User: The target is the HicB-like antitoxin of toxin-antitoxin system domain-containing protein, and the binder is an antibody Fv.

Target sequence: MYIKFESYFDGNYWCARGIGVDIFTQGKSLDELMSNIQEAVELHYEDELERGESITILTLQEYEVRSHARAASC

Starting design: VH: QVQLVQSGAEVKKPGSSVKVSCKASGYSFETSGISWVRQAPGQGLEWIGGIATERDKTNYNAKFQGRVTITVDKSTTTAYMELSSLRSEDTAVYFCARVKFRSNGYTFDVWGQGTTVTVSS VL: DIQMTQSPSSLSASVGDRVTITCKASQSIHEALAWYQQKPGKAPKFLIYAADVLHSGVPDRFSGSGSGTDFTLTISSLQPEDFATYFCQQSFFTPYTFGQGTKLEIK

Modelled complex:
Amino acid sequence: MYIKFESYFDGNYWCARGIGVDIFTQGKSLDELMSNIQEAVELHYEDELERGESITILTLQEYEVRSHARAASC
Amino acid sequence: QVQLVQSGAEVKKPGSSVKVSCKASGYSFETSGISWVRQAPGQGLEWIGGIATERDKTNYNAKFQGRVTITVDKSTTTAYMELSSLRSEDTAVYFCARVKFRSNGYTFDVWGQGTTVTVSS
Amino acid sequence: DIQMTQSPSSLSASVGDRVTITCKASQSIHEALAWYQQKPGKAPKFLIYAADVLHSGVPDRFSGSGSGTDFTLTISSLQPEDFATYFCQQSFFTPYTFGQGTKLEIK
Repeated sequence: MYIKFESYFDGNYWCARGIGVDIFTQGKSLDELMSNIQEAVELHYEDELERGESITILTLQEYEVRSHARAASC
Repeated sequence: QVQLVQSGAEVKKPGSSVKVSCKASGYSFETSGISWVRQAPGQGLEWIGGIATERDKTNYNAKFQGRVTITVDKSTTTAYMELSSLRSEDTAVYFCARVKFRSNGYTFDVWGQGTTVTVSS
Repeated sequence: DIQMTQSPSSLSASVGDRVTITCKASQSIHEALAWYQQKPGKAPKFLIYAADVLHSGVPDRFSGSGSGTDFTLTISSLQPEDFATYFCQQSFFTPYTFGQGTKLEIK
């Protein structure tokens, strides 16, 4: 089964919100976030994993490239 | 049904180690987590650490880092917590609990009965 | 570490009363808050997760609310079996910390 997440930085932490699933988690870095997504999915879908289902995690990551308003005036 | 059964009470001398067992039944042990929480007499609850059983991934409260080891034996569906260099302030009831993730947090939804560890000379 | 502070430390109430217990986090934990009930000599019992969602089998007189740093557990009509100590617990970041507890005594 496929479980999809949207990942973004909220100003303090990297966040992940499940798309079509009620799972939210966070990390102090992207690496920590990815580890926490995996752990949250594993501990949320215990019954599915017990039945032998595999889970594929798909993430859409938001990445801000900071604008430079003074440069834009050129 | 879902059950966690812990090993019996222990009396230990300062400087020794204790290893508490937690036997799980009634659910898929490999796809769940186990946390350890202690409660000193008349005190609140203190998280020691936990393990995500599938990957053997441990997390420890820094207060216990270097003194605690949490392990699992998947073949016997048993978790262990070993605390070394025991002091009198380690006297407490030690609980294991099953960890699940629900919405936005880790929850301890099933608890063992507790194991009393007394550290005295 | 994220500190969890409960108020009051103890409280006395009568059967049928509405009681409110508060829990305050030292930083925002969003809704990553659980509530537990513990009776003397027993292990804690899981009540509420995600600040406001009742665990299966928990009576609907229990409710939770809050987000960020300020959280509340409410018992709408106190029953004799509700005499216990109540703990909040955050699972936002490790170490996962508990409040110091609120002892609820029946008058």

How does this design sit on the target?

Expert: The heavy chain mostly covers an acidic helical surface. With each chain numbered sequentially, heavy R55, K57 and K100 form salt bridges with target E42, E39 and E46, respectively, while heavy F101 and Y106 meet target L43. Light F92 and F93 rest against target Y13 and Q26. All structures and binding effects here are computed, not measured.

User: What does heavy N59->Q do?

Expert: Heavy N59 only grazes target E39. Predicted affinity falls sharply against the reference, the best design so far, which is currently the start. The variant has no reliable pose; a longer side chain may fit poorly here.

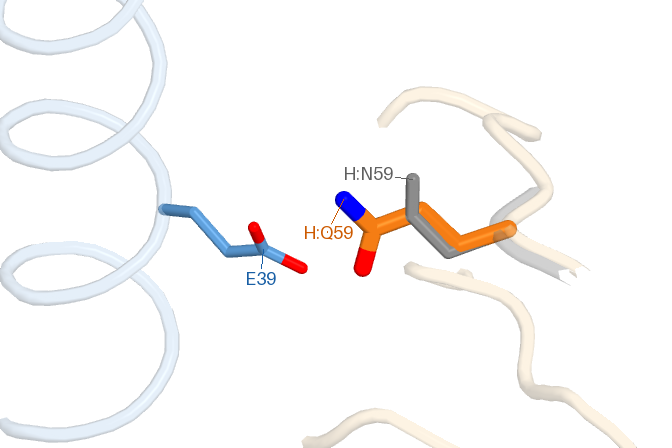
Heavy N59->Q overlaid on the reference pose near target E39, with the old side chain gray, the new one orange and target residues blue. Here and below, any dashes link polar atoms that lie close in one sampled model; a bond that most other predictions lack is treated as absent in the text.

User: And heavy Y106->N?

Expert: Heavy Y106 hydrogen-bonds to target E39 and lies against E39 and L43. The predicted loss is large. No dependable pose emerges, but asparagine is probably too small to replace the ring.

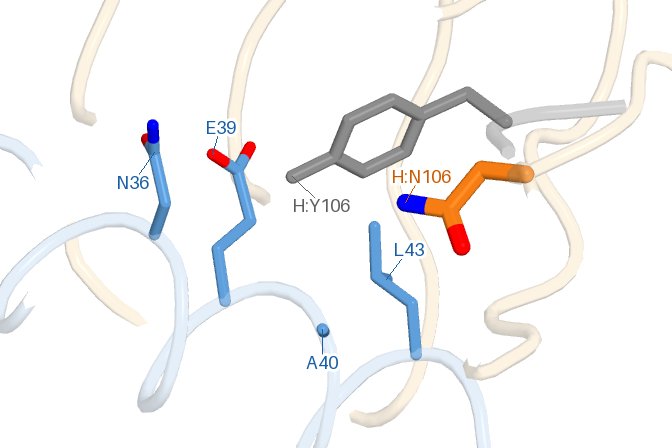
Heavy Y106->N overlaid on the reference pose near target E39 and L43.

User: What about heavy T31->D with heavy N59->K?

Expert: Heavy T31 contacts target E46 and L49, and heavy N59 brushes target E39. The predicted effect is strongly negative, and the placement is uncertain. Aspartate might repel the acidic helix, though neither mutation can be blamed alone.

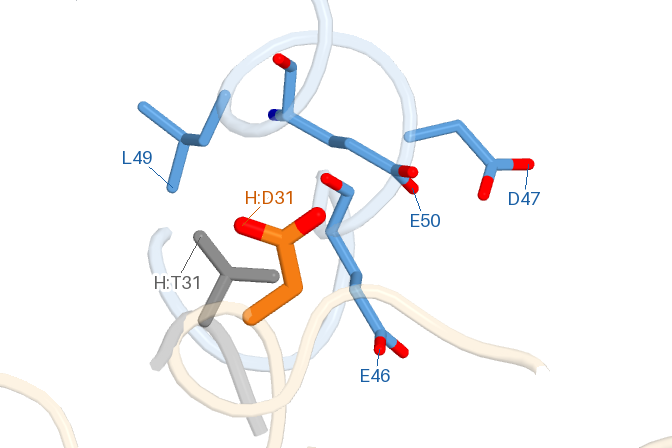
Heavy T31->D overlaid on the reference pose near target E46, D47, L49 and E50.

User: How does heavy S28->Y with heavy N59->Q fare?

Expert: Heavy S28 rests against target E50, while heavy N59 skims target E39. Predicted affinity decreases greatly, with no trustworthy pose. Heavy N59->Q does that by itself, so this trial says little about the tyrosine.

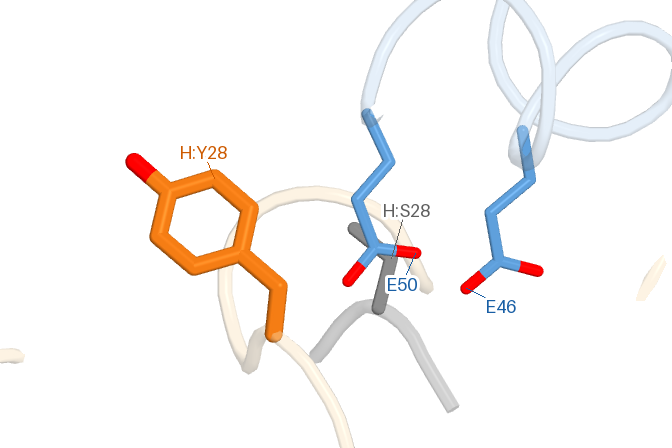
Heavy S28->Y beside target E46 and E50.

User: What happens with light V53->K?

Expert: Light V53, in CDR-L2, has no consistent target contact. Predicted affinity rises, and this variant becomes the reference. The lysine just reaches target D22. Elsewhere, heavy N104 settles against target F24, and heavy R55 loses its packing against target E42. A positive charge near an aspartate plausibly helps, although the contact is marginal.

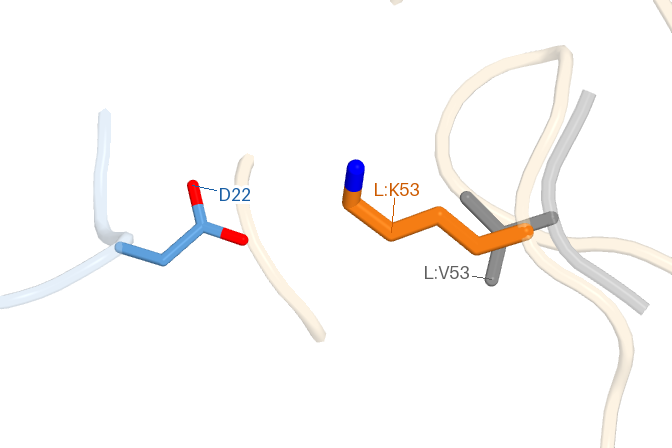
Light V53->K beside target D22.

User: And heavy R102->Q?

Expert: Heavy R102 makes only glancing contact with target H44. There is a large predicted loss, and the pose is unresolved. That faint contact does not explain it; removing positive charge near an acidic target might.

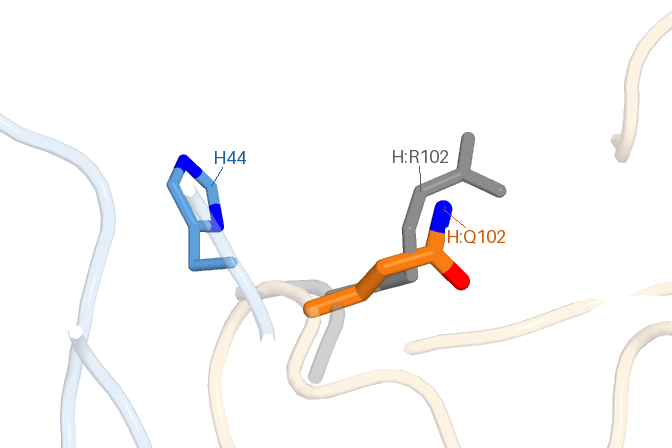
Heavy R102->Q overlaid on the reference pose near target H44.

User: What does light F93->E change?

Expert: Light F93 spreads across target Y13, Q26, G27 and K28. Predicted affinity falls. The glutamate hydrogen-bonds to target Y13, and heavy A52 gains contact with target E39, but these apparently cannot replace the ring's broad coverage.

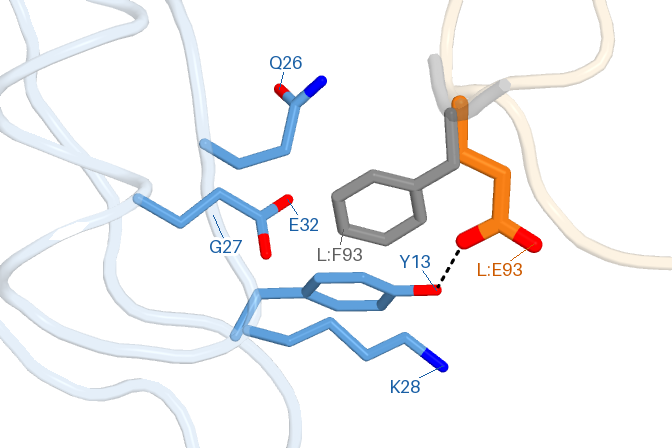
Light F93->E among target Y13, Q26, G27 and K28.

User: How about heavy V99->W?

Expert: Heavy V99 lightly brushes target L43. The predicted effect is heavily negative. The variant cannot be placed with confidence; tryptophan's bulk may distort the base of CDR-H3.

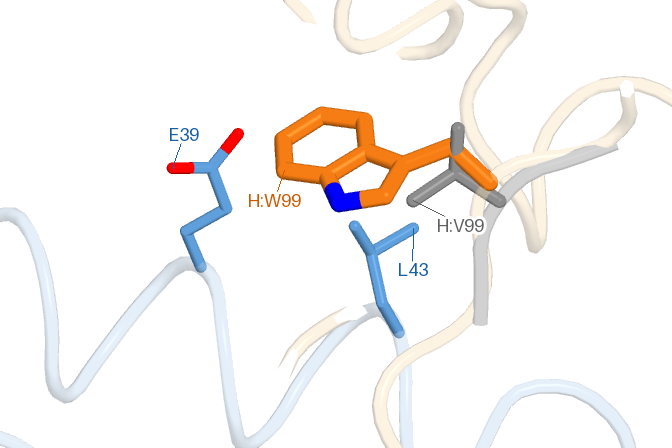
Heavy V99->W overlaid on the reference pose near target E39 and L43.

User: What if heavy F101->Y comes with light F93->L?

Expert: Heavy F101 nestles among target I23, A40, L43 and H44, with backbone hydrogen bonds to L43 and H44. Light F93 covers target Y13 and Q26 through K28. Predicted affinity falls steeply, and no reliable pose remains. An added hydroxyl may suit the largely hydrophobic pocket poorly, or leucine may cover too little; the trial cannot separate these.

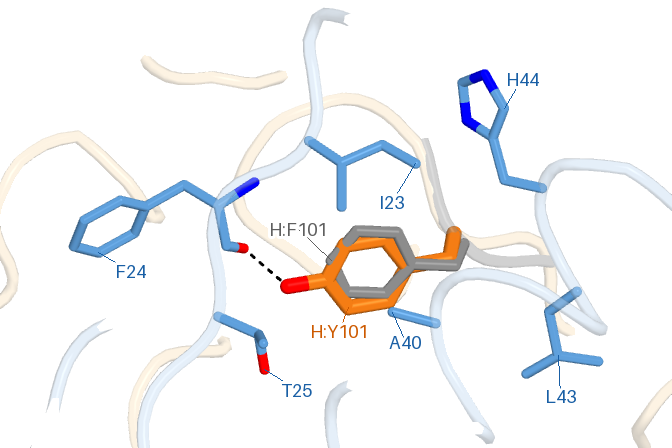
Heavy F101->Y among target I23, A40, L43 and H44.

User: And heavy F101->E alone?

Expert: This replaces the ring lying against target I23, A40, L43 and H44. A large predicted loss follows. The new contacts are uncertain, but burying a charge among hydrophobic side chains is probably costly.

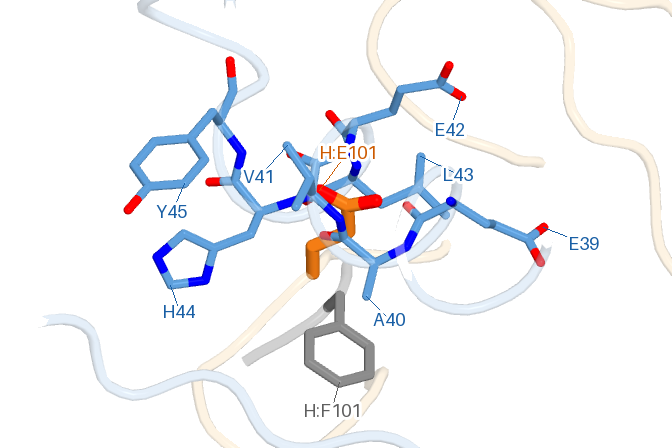
Heavy F101->E overlaid on the reference pose near target A40, L43 and H44.

User: What does heavy S28->H do?

Expert: Heavy S28 sits against target E50. Predicted affinity decreases sharply, without a dependable pose. Both histidine and tyrosine add a ring here, so space may be limited, though only histidine is tested alone.

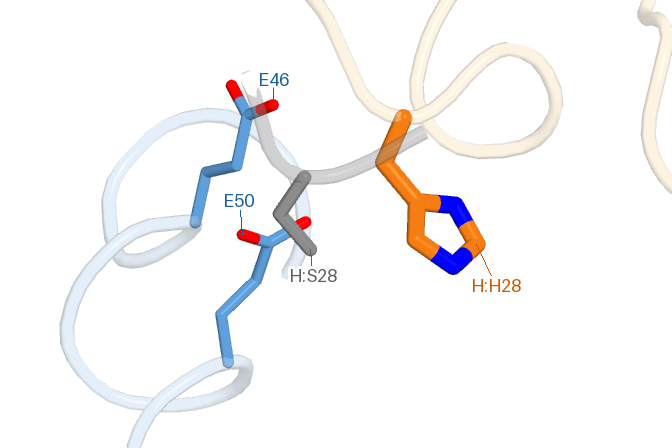
Heavy S28->H beside target E46 and E50.

User: How about heavy E30->S with heavy T31->V?

Expert: In the reference, heavy E30 makes no lasting target contact, and heavy T31 leans on target L49. The predicted effect is positive, so both mutations join light V53->K in the reference. The serine still lacks a stable contact, while the valine meets target E46, L49 and E50. Better nonpolar packing and less negative charge could each contribute, but neither is isolated.

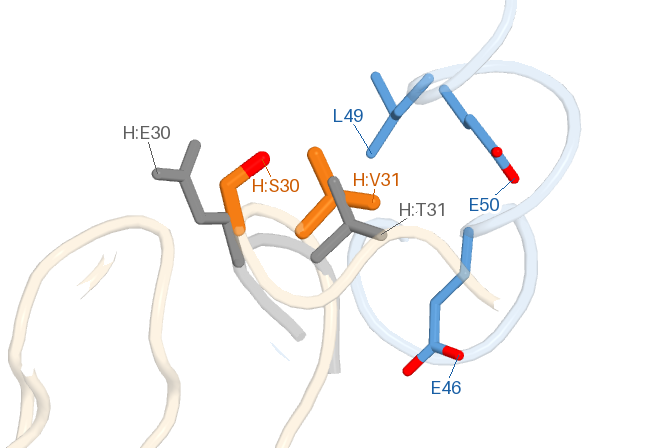
Heavy T31->V and E30->S with target E46, L49 and E50.

User: What about heavy E54->L?

Expert: Heavy E54, in CDR-H2, scarcely reaches target E42. Predicted affinity increases greatly, making this the new reference. The leucine presses against target E42, while heavy F101 loses its packing against target H44. The mutation likely relieves repulsion between glutamates and adds a nonpolar surface against the carbons of target E42.

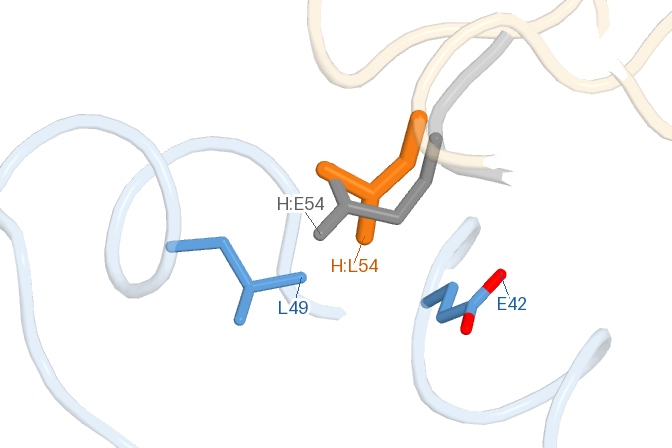
Heavy E54->L with target E42 and L49.

User: And light F92->Q?

Expert: Light F92 lies against target Y13 and Q26, with a backbone hydrogen bond to Q26. The result is a large predicted loss. Glutamine still contacts and hydrogen-bonds to target Q26, but leaves Y13. Light Q27 also loses its hydrogen bond to target Y13, and light F93 its packing against target Q26 and G27, although heavy Y106 gains a hydrogen bond to target E39. The ring seems to hold the light chain's patch together.

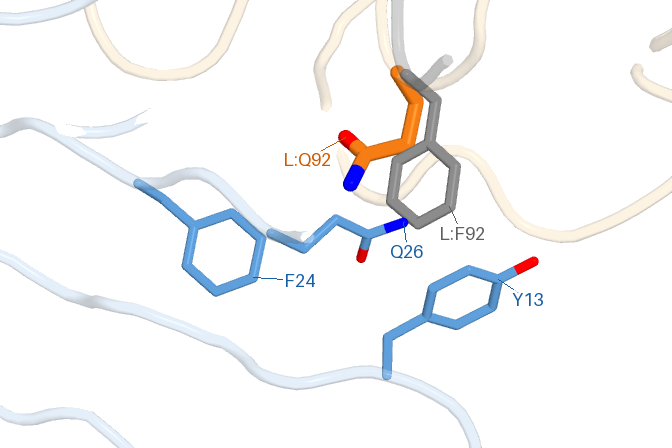
Light F92->Q among target Y13, F24 and Q26.

User: What happens with heavy S32->Y and heavy F101->L?

Expert: In the reference, heavy S32 grazes target L43 and E46. Heavy F101 contacts target I23, A40 and L43, with backbone hydrogen bonds to L43 and H44. Predicted affinity falls a long way, and the pose is uncertain. Tyrosine may crowd the helix, leucine may underfill the pocket, or both.

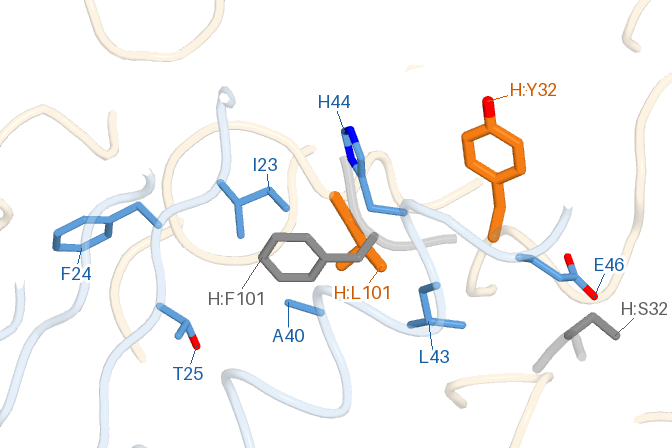
Heavy F101->L and S32->Y with target I23, A40, L43, H44 and E46.

User: Which design is best overall?

Expert: It carries light V53->K with heavy E30->S, T31->V and E54->L. Its predicted gain over the start is large, with moderate confidence in the modelled interface.

Final design: VH: QVQLVQSGAEVKKPGSSVKVSCKASGYSFSVSGISWVRQAPGQGLEWIGGIATLRDKTNYNAKFQGRVTITVDKSTTTAYMELSSLRSEDTAVYFCARVKFRSNGYTFDVWGQGTTVTVSS VL: DIQMTQSPSSLSASVGDRVTITCKASQSIHEALAWYQQKPGKAPKFLIYAADKLHSGVPDRFSGSGSGTDFTLTISSLQPEDFATYFCQQSFFTPYTFGQGTKLEIK

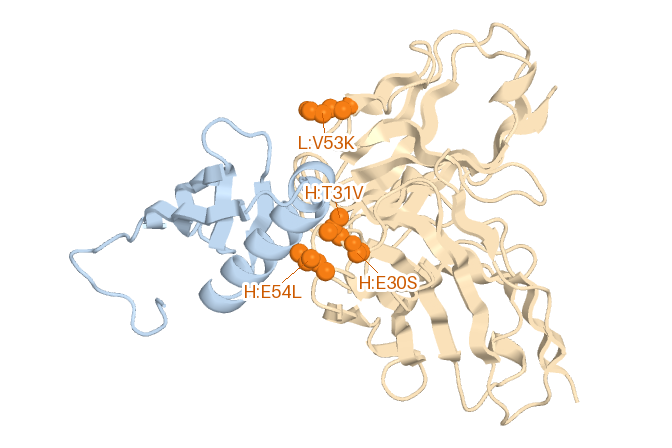
The whole final complex, with the target pale blue, the binder pale orange and side chains that differ from the start as orange spheres.

User: What does this target want from a binder?

Expert: The predictions favor aromatic contacts flanked by positive charge. Heavy F101 fills the pocket formed by target I23, A40 and L43, heavy Y106 covers target E39 and L43, and light F92 and F93 cover target Y13 and the neighboring strand. Heavy S103 adds hydrogen bonds to target D22 and the backbone of F24.

Along the acidic helix, the favored design keeps the salt bridges of heavy R55, K57 and K100 and has nonpolar side chains at heavy 54 and, less certainly, heavy 31. Basic residues are also favored at heavy 102 and light 53, despite little direct contact.

The predictions argue against replacing the key rings with polar or acidic residues, placing negative charge opposite the target's glutamates, or enlarging heavy S28, N59 or V99.